Editing a minibinder against a hotdog fold thioesterase

The binder covered a patch of β-strands on a hotdog fold thioesterase from Actinomycetes, along with the end of a short helix and several loops. This surface mixed hydrophobic side chains with charged groups and exposed backbone.

Target sequence: MTSEATYTPTPPPAEWENRTTPDGQLNDKCGIEVIDFNPARVVATMPVAGNLQPYGLMHGGASAVLAEAVGSTAAVLNSEPGTVSVGTQIIATHHRAVRSGVVTAVATPLHVGRTLKTFRVDITDEDGKLVCTAQLSAMTMPQAPGA

Starting binder, 94 residues: MSLKELEKIAKSSKDGMTKEEIEREFKELEEIVEKIQTIKGDYAKVSLREHNGFIRIAALVEKDGELKVVPKASKNARELLKLAKKWLEKKLKE

Folding the sequences together gives this model.
Amino acid sequence: MTSEATYTPTPPPAEWENRTTPDGQLNDKCGIEVIDFNPARVVATMPVAGNLQPYGLMHGGASAVLAEAVGSTAAVLNSEPGTVSVGTQIIATHHRAVRSGVVTAVATPLHVGRTLKTFRVDITDEDGKLVCTAQLSAMTMPQAPGA
Amino acid sequence: MSLKELEKIAKSSKDGMTKEEIEREFKELEEIVEKIQTIKGDYAKVSLREHNGFIRIAALVEKDGELKVVPKASKNARELLKLAKKWLEKKLKE
Repeated sequence: MTSEATYTPTPPPAEWENRTTPDGQLNDKCGIEVIDFNPARVVATMPVAGNLQPYGLMHGGASAVLAEAVGSTAAVLNSEPGTVSVGTQIIATHHRAVRSGVVTAVATPLHVGRTLKTFRVDITDEDGKLVCTAQLSAMTMPQAPGA
Repeated sequence: MSLKELEKIAKSSKDGMTKEEIEREFKELEEIVEKIQTIKGDYAKVSLREHNGFIRIAALVEKDGELKVVPKASKNARELLKLAKKWLEKKLKE
């Protein structure tokens, strides 16, 4: 294993820390927090409370939002400076219901090309049981002039 | 952790834990995380947040290429802080 003696967590890009998006956007509404910005493995959590469907289970759409959030973060972290990455497809398969607590999403690369990037996202419950498997595809392109 | 987040956690917690107590105990967790990073060279992080009346903790450690995560939600901040402290102390000793 080549986990080096000095493993330094990868911080989010500096522009993300200085970016001022109004509070209360979709990630905030779902309670999503990205807690690890490693290009090889992005980790986020999301509470189940506030994200329920009518029968009291976590909404499958909330899982898709979480998967999009971590997959898009992974795409940006695997992109060269001066480019933008946008999601083009998300597929989510729901394996297990969850009624409460916190879910954890882990995004890992499946393919990191110059233009096309794909990521696997696994979402697990508090016991580590698989709740949802997703794949996000993203396209990387030059940043638009004037951006 | 921002002061605003700390206030939200204190207001939401059902166990009467004050923001000063929460801040102190979370700083203890951050100190353990720092020791895991500097002494053992392992990646580690801890996060405490409030959302919709629930408090959530997440602690993670990566050792030998294996990521371990403890996510937990509760209405009681003290319970979560104690859980994470015990878990992180164990990771520090491993």

All structures and outcomes here, including every statement about binding, came from computation rather than experiment. The binder faced the target mainly with three strands of its own. Each candidate was made from the best design so far, called the parent, and replaced it only by ranking higher.

The first candidate, Asn52Gly, ranked level with the parent. Position 52 lay in a binder loop, and neither asparagine nor glycine made a steady contact with the target. Removing the side chain apparently cost nothing and gained nothing, and the starting design remained the parent.

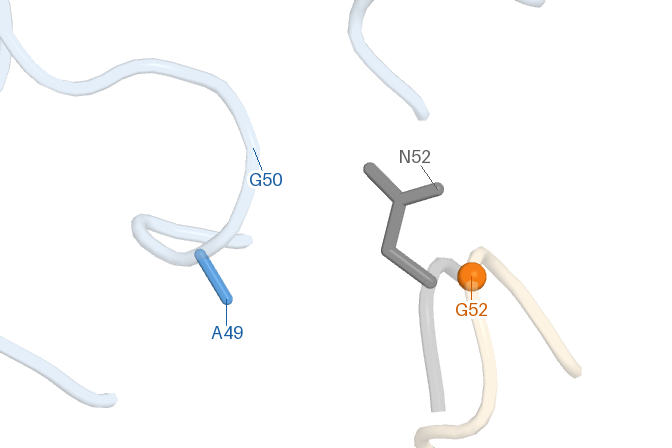
Asn52Gly near the target's Ala49 and Gly50, with the old side chain gray, the new one orange and target residues blue, as in all the close-ups. Each close-up shows one of several predicted models, with close polar atoms joined by dashes; the discussion ignores those that don't recur across predictions.

Arg56Tyr underperformed in silico. On the binder's second strand, Arg56 had formed a salt bridge with the target's Glu33, hydrogen-bonded to Thr45 and the Gly31 backbone, and rested against Val102. With tyrosine, the complex could not be modelled with confidence. A broad, rigid ring may have fitted poorly where a flexible chain had threaded between these groups.

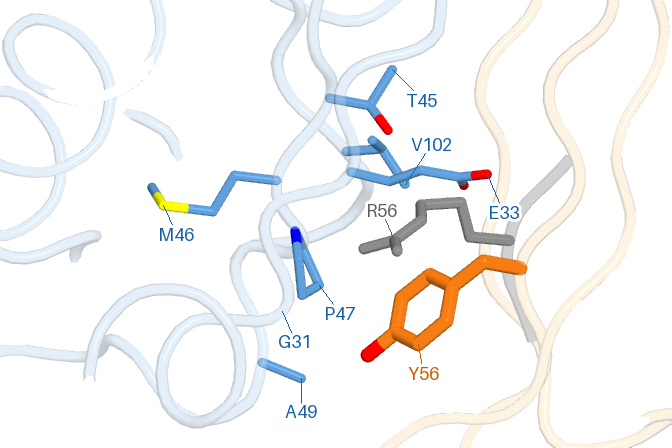
Arg56Tyr with the target's Gly31, Glu33, Thr45, Pro47 and Val102.

At the same position, Arg56Asn left the ranking essentially unchanged and was not kept. The short asparagine gave up arginine's polar contacts and only grazed the target's Pro47 and Val102. Meanwhile, the binder's Arg49 picked up a hydrogen bond to the target's Gly31 backbone. That compensation suggested that Arg56 was dispensable, and that lost charge alone did not explain the tyrosine result.

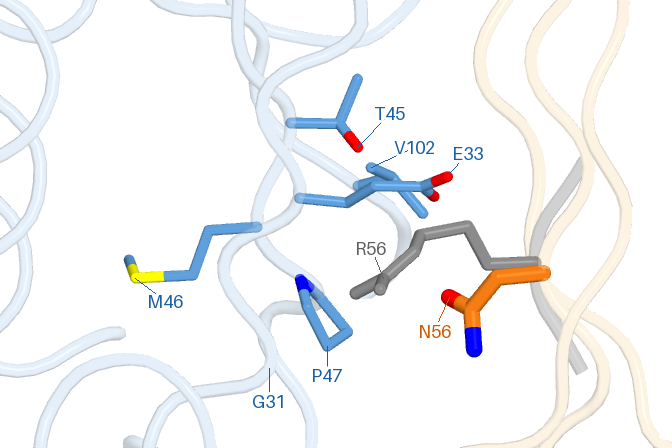
Arg56Asn with the target's Gly31, Glu33, Thr45, Pro47 and Val102.

With Lys72Glu, the design ranked far lower. Lys72, on the binder's third strand, had made a salt bridge with Glu126 in a target loop. The variant yielded no reliable binding arrangement. Reversing the charge would have replaced an attraction with repulsion between carboxylates, a likely reason for the drop.

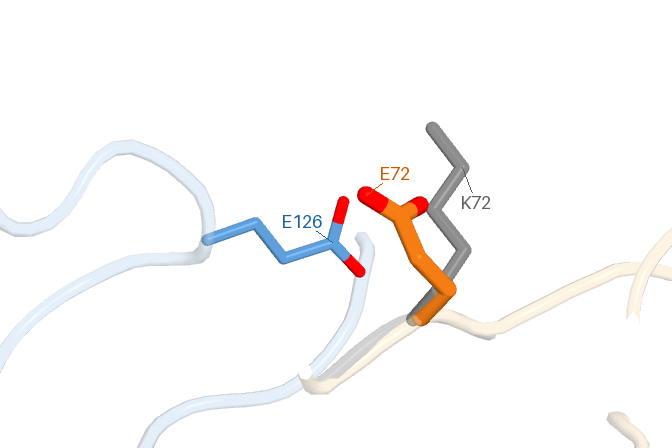
Lys72Glu laid onto the parent's pose, with the target's Glu126.

His51Ala/Glu62Lys underperformed by a wide margin in silico. His51, on the binder's first strand, had hydrogen-bonded to the backbone of the target's Asp28, Lys29 and Gly31 and nestled against Cys30 and Pro47. Glu62, on the binder's second strand, had paired with the target's Arg41. Alanine could not supply those hydrogen bonds, and lysine would have faced a like charge. The candidate's placement was uncertain, and either edit, or both, could have been responsible.

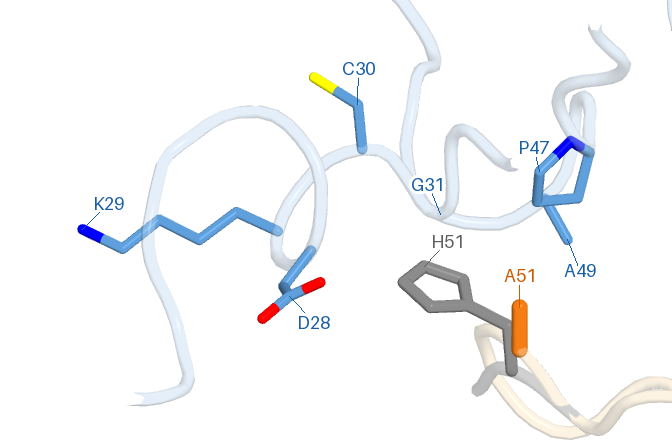
His51Ala laid onto the parent's pose, with the target's Asp28, Lys29, Cys30, Gly31 and Pro47.

The pair His51Phe/Pro71Tyr also ranked far below the parent. Phenylalanine kept a ring at binder position 51 but lacked the nitrogens with which histidine had bonded to the target's backbone. On the binder's third strand, the compact Pro71 had lain against the target's Val102 and Glu126, where tyrosine might have been crowded. No trustworthy complex emerged, and the effects of the two edits could not be separated.

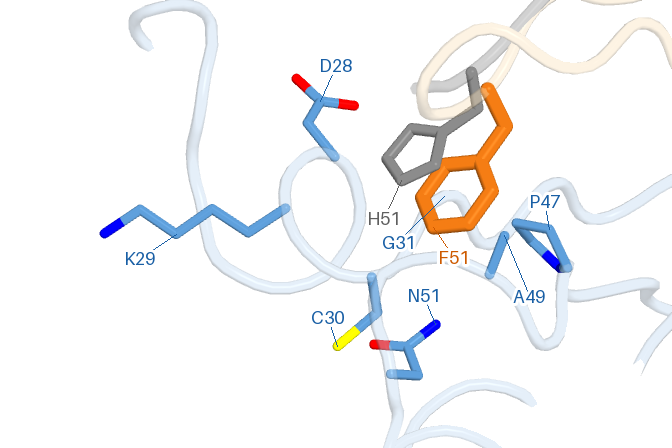
His51Phe laid onto the parent's pose, with the target's Asp28, Lys29, Cys30, Gly31 and Pro47.

Leu60Phe ranked much lower. Leu60, on the binder's second strand, had made a hydrophobic contact with the target's Ile35. Phenylalanine was hydrophobic too, yet the prediction failed to settle on a dependable pose. Shape probably mattered here, since a flat ring needs different room from a branched aliphatic chain.

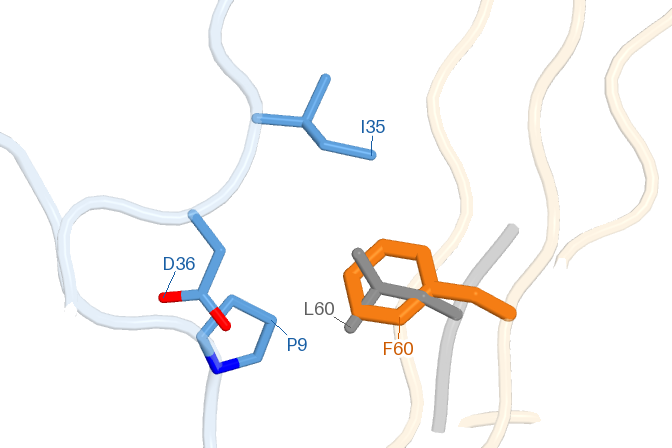
Leu60Phe with the target's Pro9, Ile35 and Asp36.

Arg56Ile strongly outperformed the parent in silico and took its place. Isoleucine surrendered arginine's salt bridge and hydrogen bonds and settled against the target's Pro47. The binder's Arg49 gained hydrogen bonds to the target's Thr45 and Gly31 backbone, while the binder's His51 lost its bond to the target's Lys29 backbone.

The three substitutions at position 56 together suggested a preference for a compact hydrophobic side chain. Tyrosine was probably too bulky, and asparagine made little contact. Isoleucine, which also suits a β-strand, appeared to cover the nonpolar surface while leaving the polar partners to Arg49.

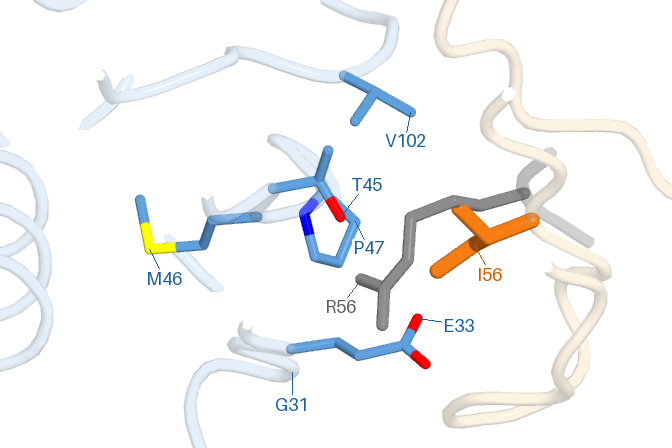
Arg56Ile with the target's Gly31, Glu33, Thr45, Pro47 and Val102.

Phe54Leu ranked higher than this new parent and was carried forward. On the binder's second strand, Phe54 had leaned on the target's Ala49, whereas leucine only brushed Ala49 and Pro47. Farther along, the binder's Leu60 shifted from the target's Ile35 to Val43. The smaller side chain may have let the sheet seat differently, but the contacts did not clearly explain the gain.

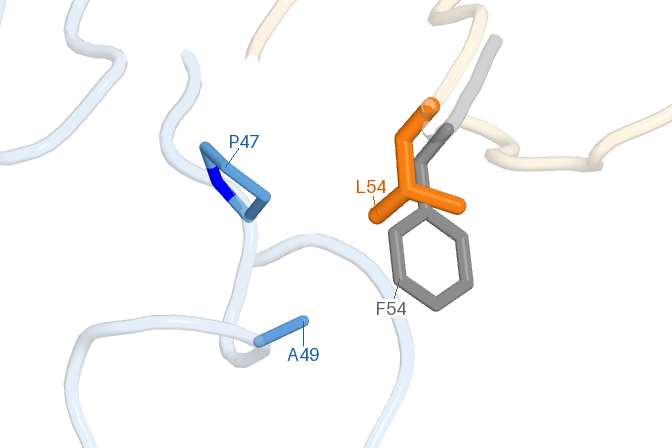
Phe54Leu with the target's Pro47 and Ala49.

Lys45Glu lowered the ranking. In the parent, Lys45 on the binder's first strand had hydrogen-bonded to the target's Ile35 backbone and formed a salt bridge with Asp36. Glutamate lost both and scarcely reached Ile35, although the binder's Leu60 regained contact with that residue. A backbone carbonyl and an acidic side chain both suit a positively charged donor, which probably explained the preference for lysine.

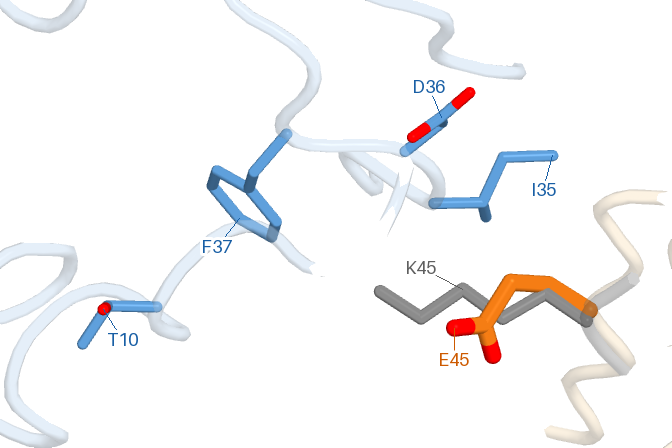
Lys45Glu with the target's Thr10, Ile35, Asp36 and Phe37.

Ser47Lys/Pro71Arg fell far below the parent in rank. Ser47, on the binder's first strand, had lightly touched the target's Glu33 and Ile35, and the binder's Pro71 had rested on the target's Val102. Both small residues became long, charged ones, and the binder could no longer be placed with confidence. Acidic target residues lay nearby, but crowding may have outweighed any attraction. Neither edit was tested alone.

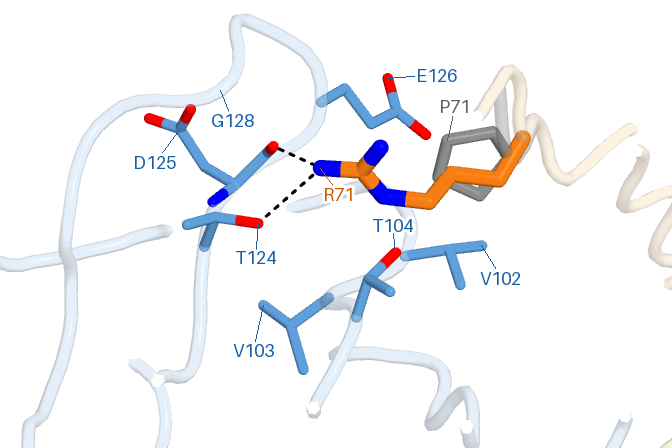
Pro71Arg with the target's Val102, Thr104, Asp125 and Glu126.

Arg49Gln underperformed the parent in silico. From the binder's first strand, Arg49 had lain along the target's Glu33, formed a salt bridge with it, and hydrogen-bonded to Thr45 and the Gly31 backbone. Glutamine kept only the packing against Glu33. Shorter and neutral, it seemed unable to replace a guanidinium group that served several acceptors at once.

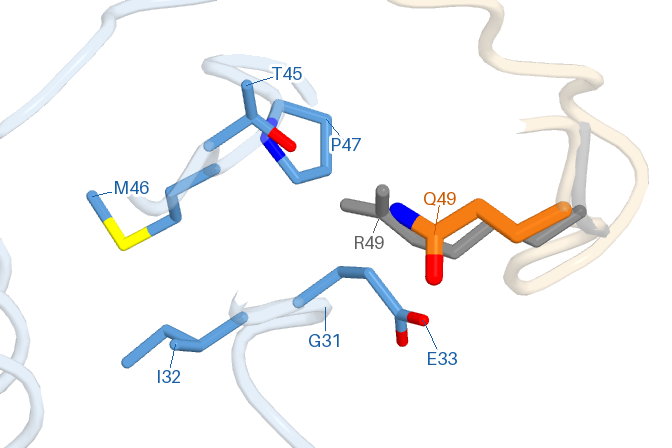
Arg49Gln with the target's Gly31, Glu33 and Thr45.

The candidate carrying Leu60Pro ranked lower. In this parent, the binder's Leu60 had sat against the target's Asp36 and Val43, while proline contacted Ile35 instead. Proline has a shorter reach and no backbone amide hydrogen for pairing with a neighboring strand, so it may have both reduced coverage and strained the sheet.

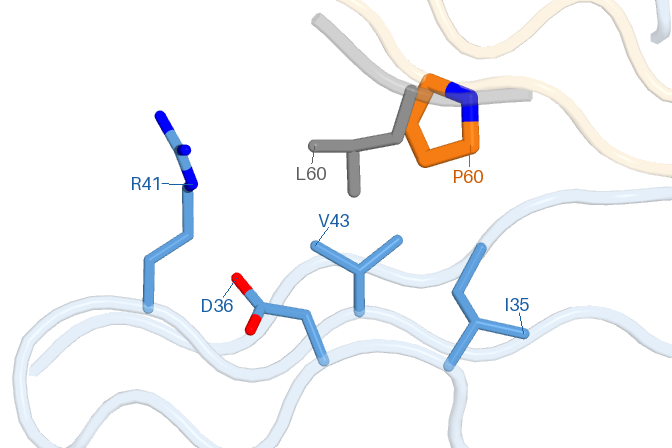
Leu60Pro with the target's Ile35, Asp36, Arg41 and Val43.

For Arg49Leu, the fall in rank was large. Like glutamine, leucine stayed against the target's Glu33 but lost the salt bridge and hydrogen bonds. A renewed contact between the binder's Leu60 and the target's Ile35 did not compensate. Leucine may have fared worse than glutamine because it covered polar groups with a wholly nonpolar side chain.

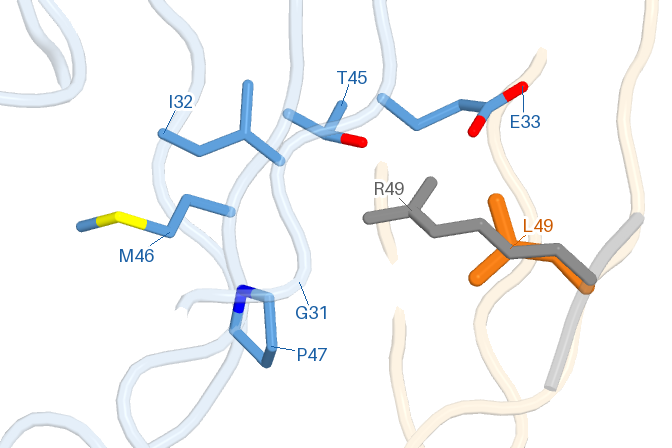
Arg49Leu with the target's Gly31, Glu33 and Thr45.

Leu48Met/Ala84Gly outperformed the parent in silico and became the new parent. Position 48 lay on the binder's first strand and position 84 in its third helix, and neither had a steady target contact before or after. At the interface, the binder's Leu60 moved from the target's Val43 back to Ile35. An adjustment within the binder's fold was possible, but the contacts left the gain unexplained, and neither edit could be credited alone.

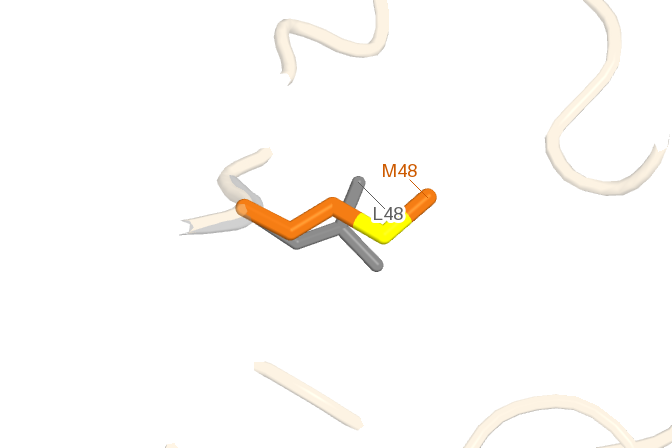
Leu48Met, with no target residue close enough to be drawn.

Ala44Phe ranked below that design. Ala44, on the binder's first strand, had just grazed the target's Tyr7, and phenylalanine made no steady target contact. Elsewhere, the binder's Lys4, His51 and Leu60 gained contacts with the target's Asp23, Lys29 and Val43, respectively, while the binder's Ala58 lost its contact with the target's Ile35. The added bulk may have shifted the binder, and the new contacts brought no net benefit.

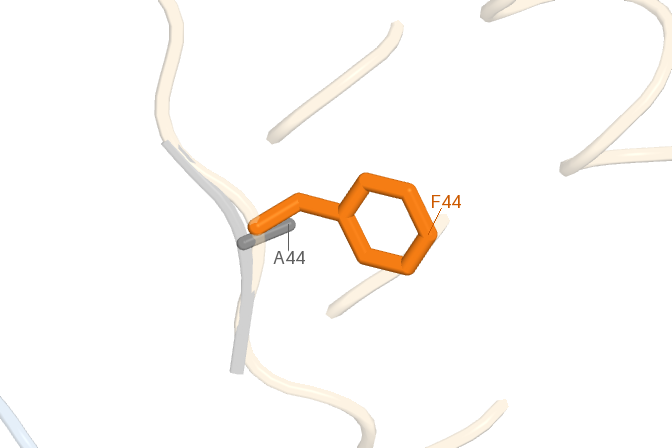
Ala44Phe, with no target residue near enough to appear.

Leu60Tyr underperformed sharply in silico. The binder's Leu60 had covered the target's Ile35 and Asp36, whereas tyrosine hydrogen-bonded to Asp36 and lay against it and Val43. The binder's Ser47 gained a hydrogen bond to the target's Glu33, but the binder's Lys45 lost its salt bridge to Asp36, and its Ala58 left Ile35. As with phenylalanine, the ring seemed a poor fit, here gaining a bond at the expense of its neighbors.

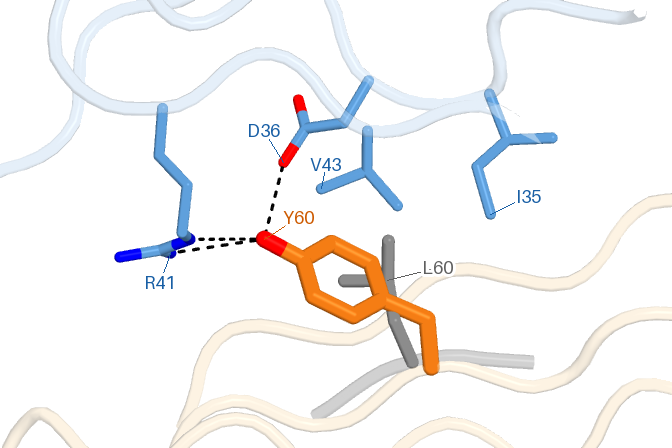
Leu60Tyr with the target's Ile35, Asp36, Arg41 and Val43.

Gln37Ser ranked about the same as the parent and was not adopted. Gln37, in the binder's second helix, had rested on the target's Tyr7, and the shorter serine made no steady contact. The binder's His51 gained a contact with the target's Lys29. Either that offset the loss, or the peripheral contact with Tyr7 had contributed little.

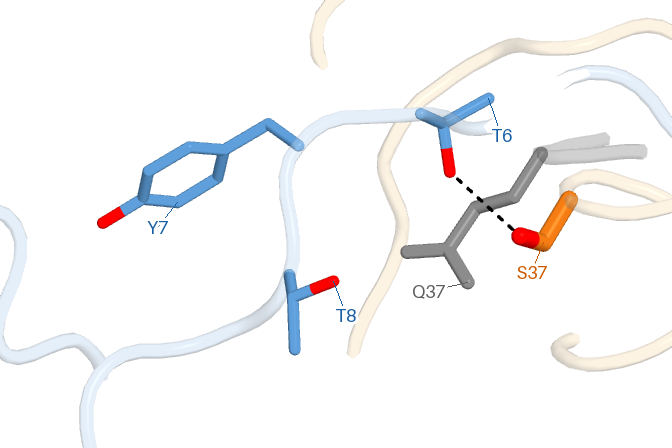
Gln37Ser with the target's Thr6, Tyr7 and Thr8.

The best design overall carried Leu48Met/Phe54Leu/Arg56Ile/Ala84Gly. It ranked far higher than the starting design, and its interface was predicted with confidence.

Final binder sequence: MSLKELEKIAKSSKDGMTKEEIEREFKELEEIVEKIQTIKGDYAKVSMREHNGLIIIAALVEKDGELKVVPKASKNARELLKLGKKWLEKKLKE

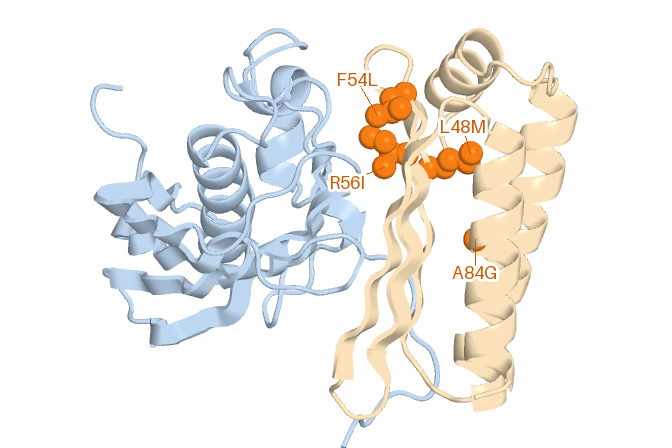
The whole final complex, with the target pale blue, the binder pale orange and the side chains that differ from the start as orange spheres.

Against this target, the predictions favored positive charge at specific binder positions. Arg49 served the target's Glu33, Thr45 and Gly31 backbone, Lys45 served Asp36 and the Ile35 backbone, and Lys72 paired with Glu126. They also favored compact aliphatic side chains on the binder's second strand: isoleucine at 56 against the target's Pro47 and Val102, leucine at 60 against Ile35 and Asp36, and leucine over phenylalanine at 54.

The binder's His51 bonded to the target's Asp28 backbone, its Glu62 paired with Arg41, and its Pro71 rested on Val102. These seemed worth keeping, although they were changed only in paired edits. The modelled interface also included the binder's Tyr43, Ala58, Leu67 and Val69, on the target's Tyr7 and Asp36, Ile35, Arg41 and Val106, and Thr104, respectively, but these were never varied. Binder positions 37 and 52 tolerated smaller residues, and the Met48/Gly84 pair helped for unclear reasons.

The predictions disfavored acidic residues at binder positions 45 and 72, neutral replacements for Arg49, proline at 60, and the aromatic rings tried at 44, 56 and 60. Overall, they favored small to medium hydrophobic side chains over the target's nonpolar patches, with well-placed positive charges reaching its acidic groups and exposed backbone.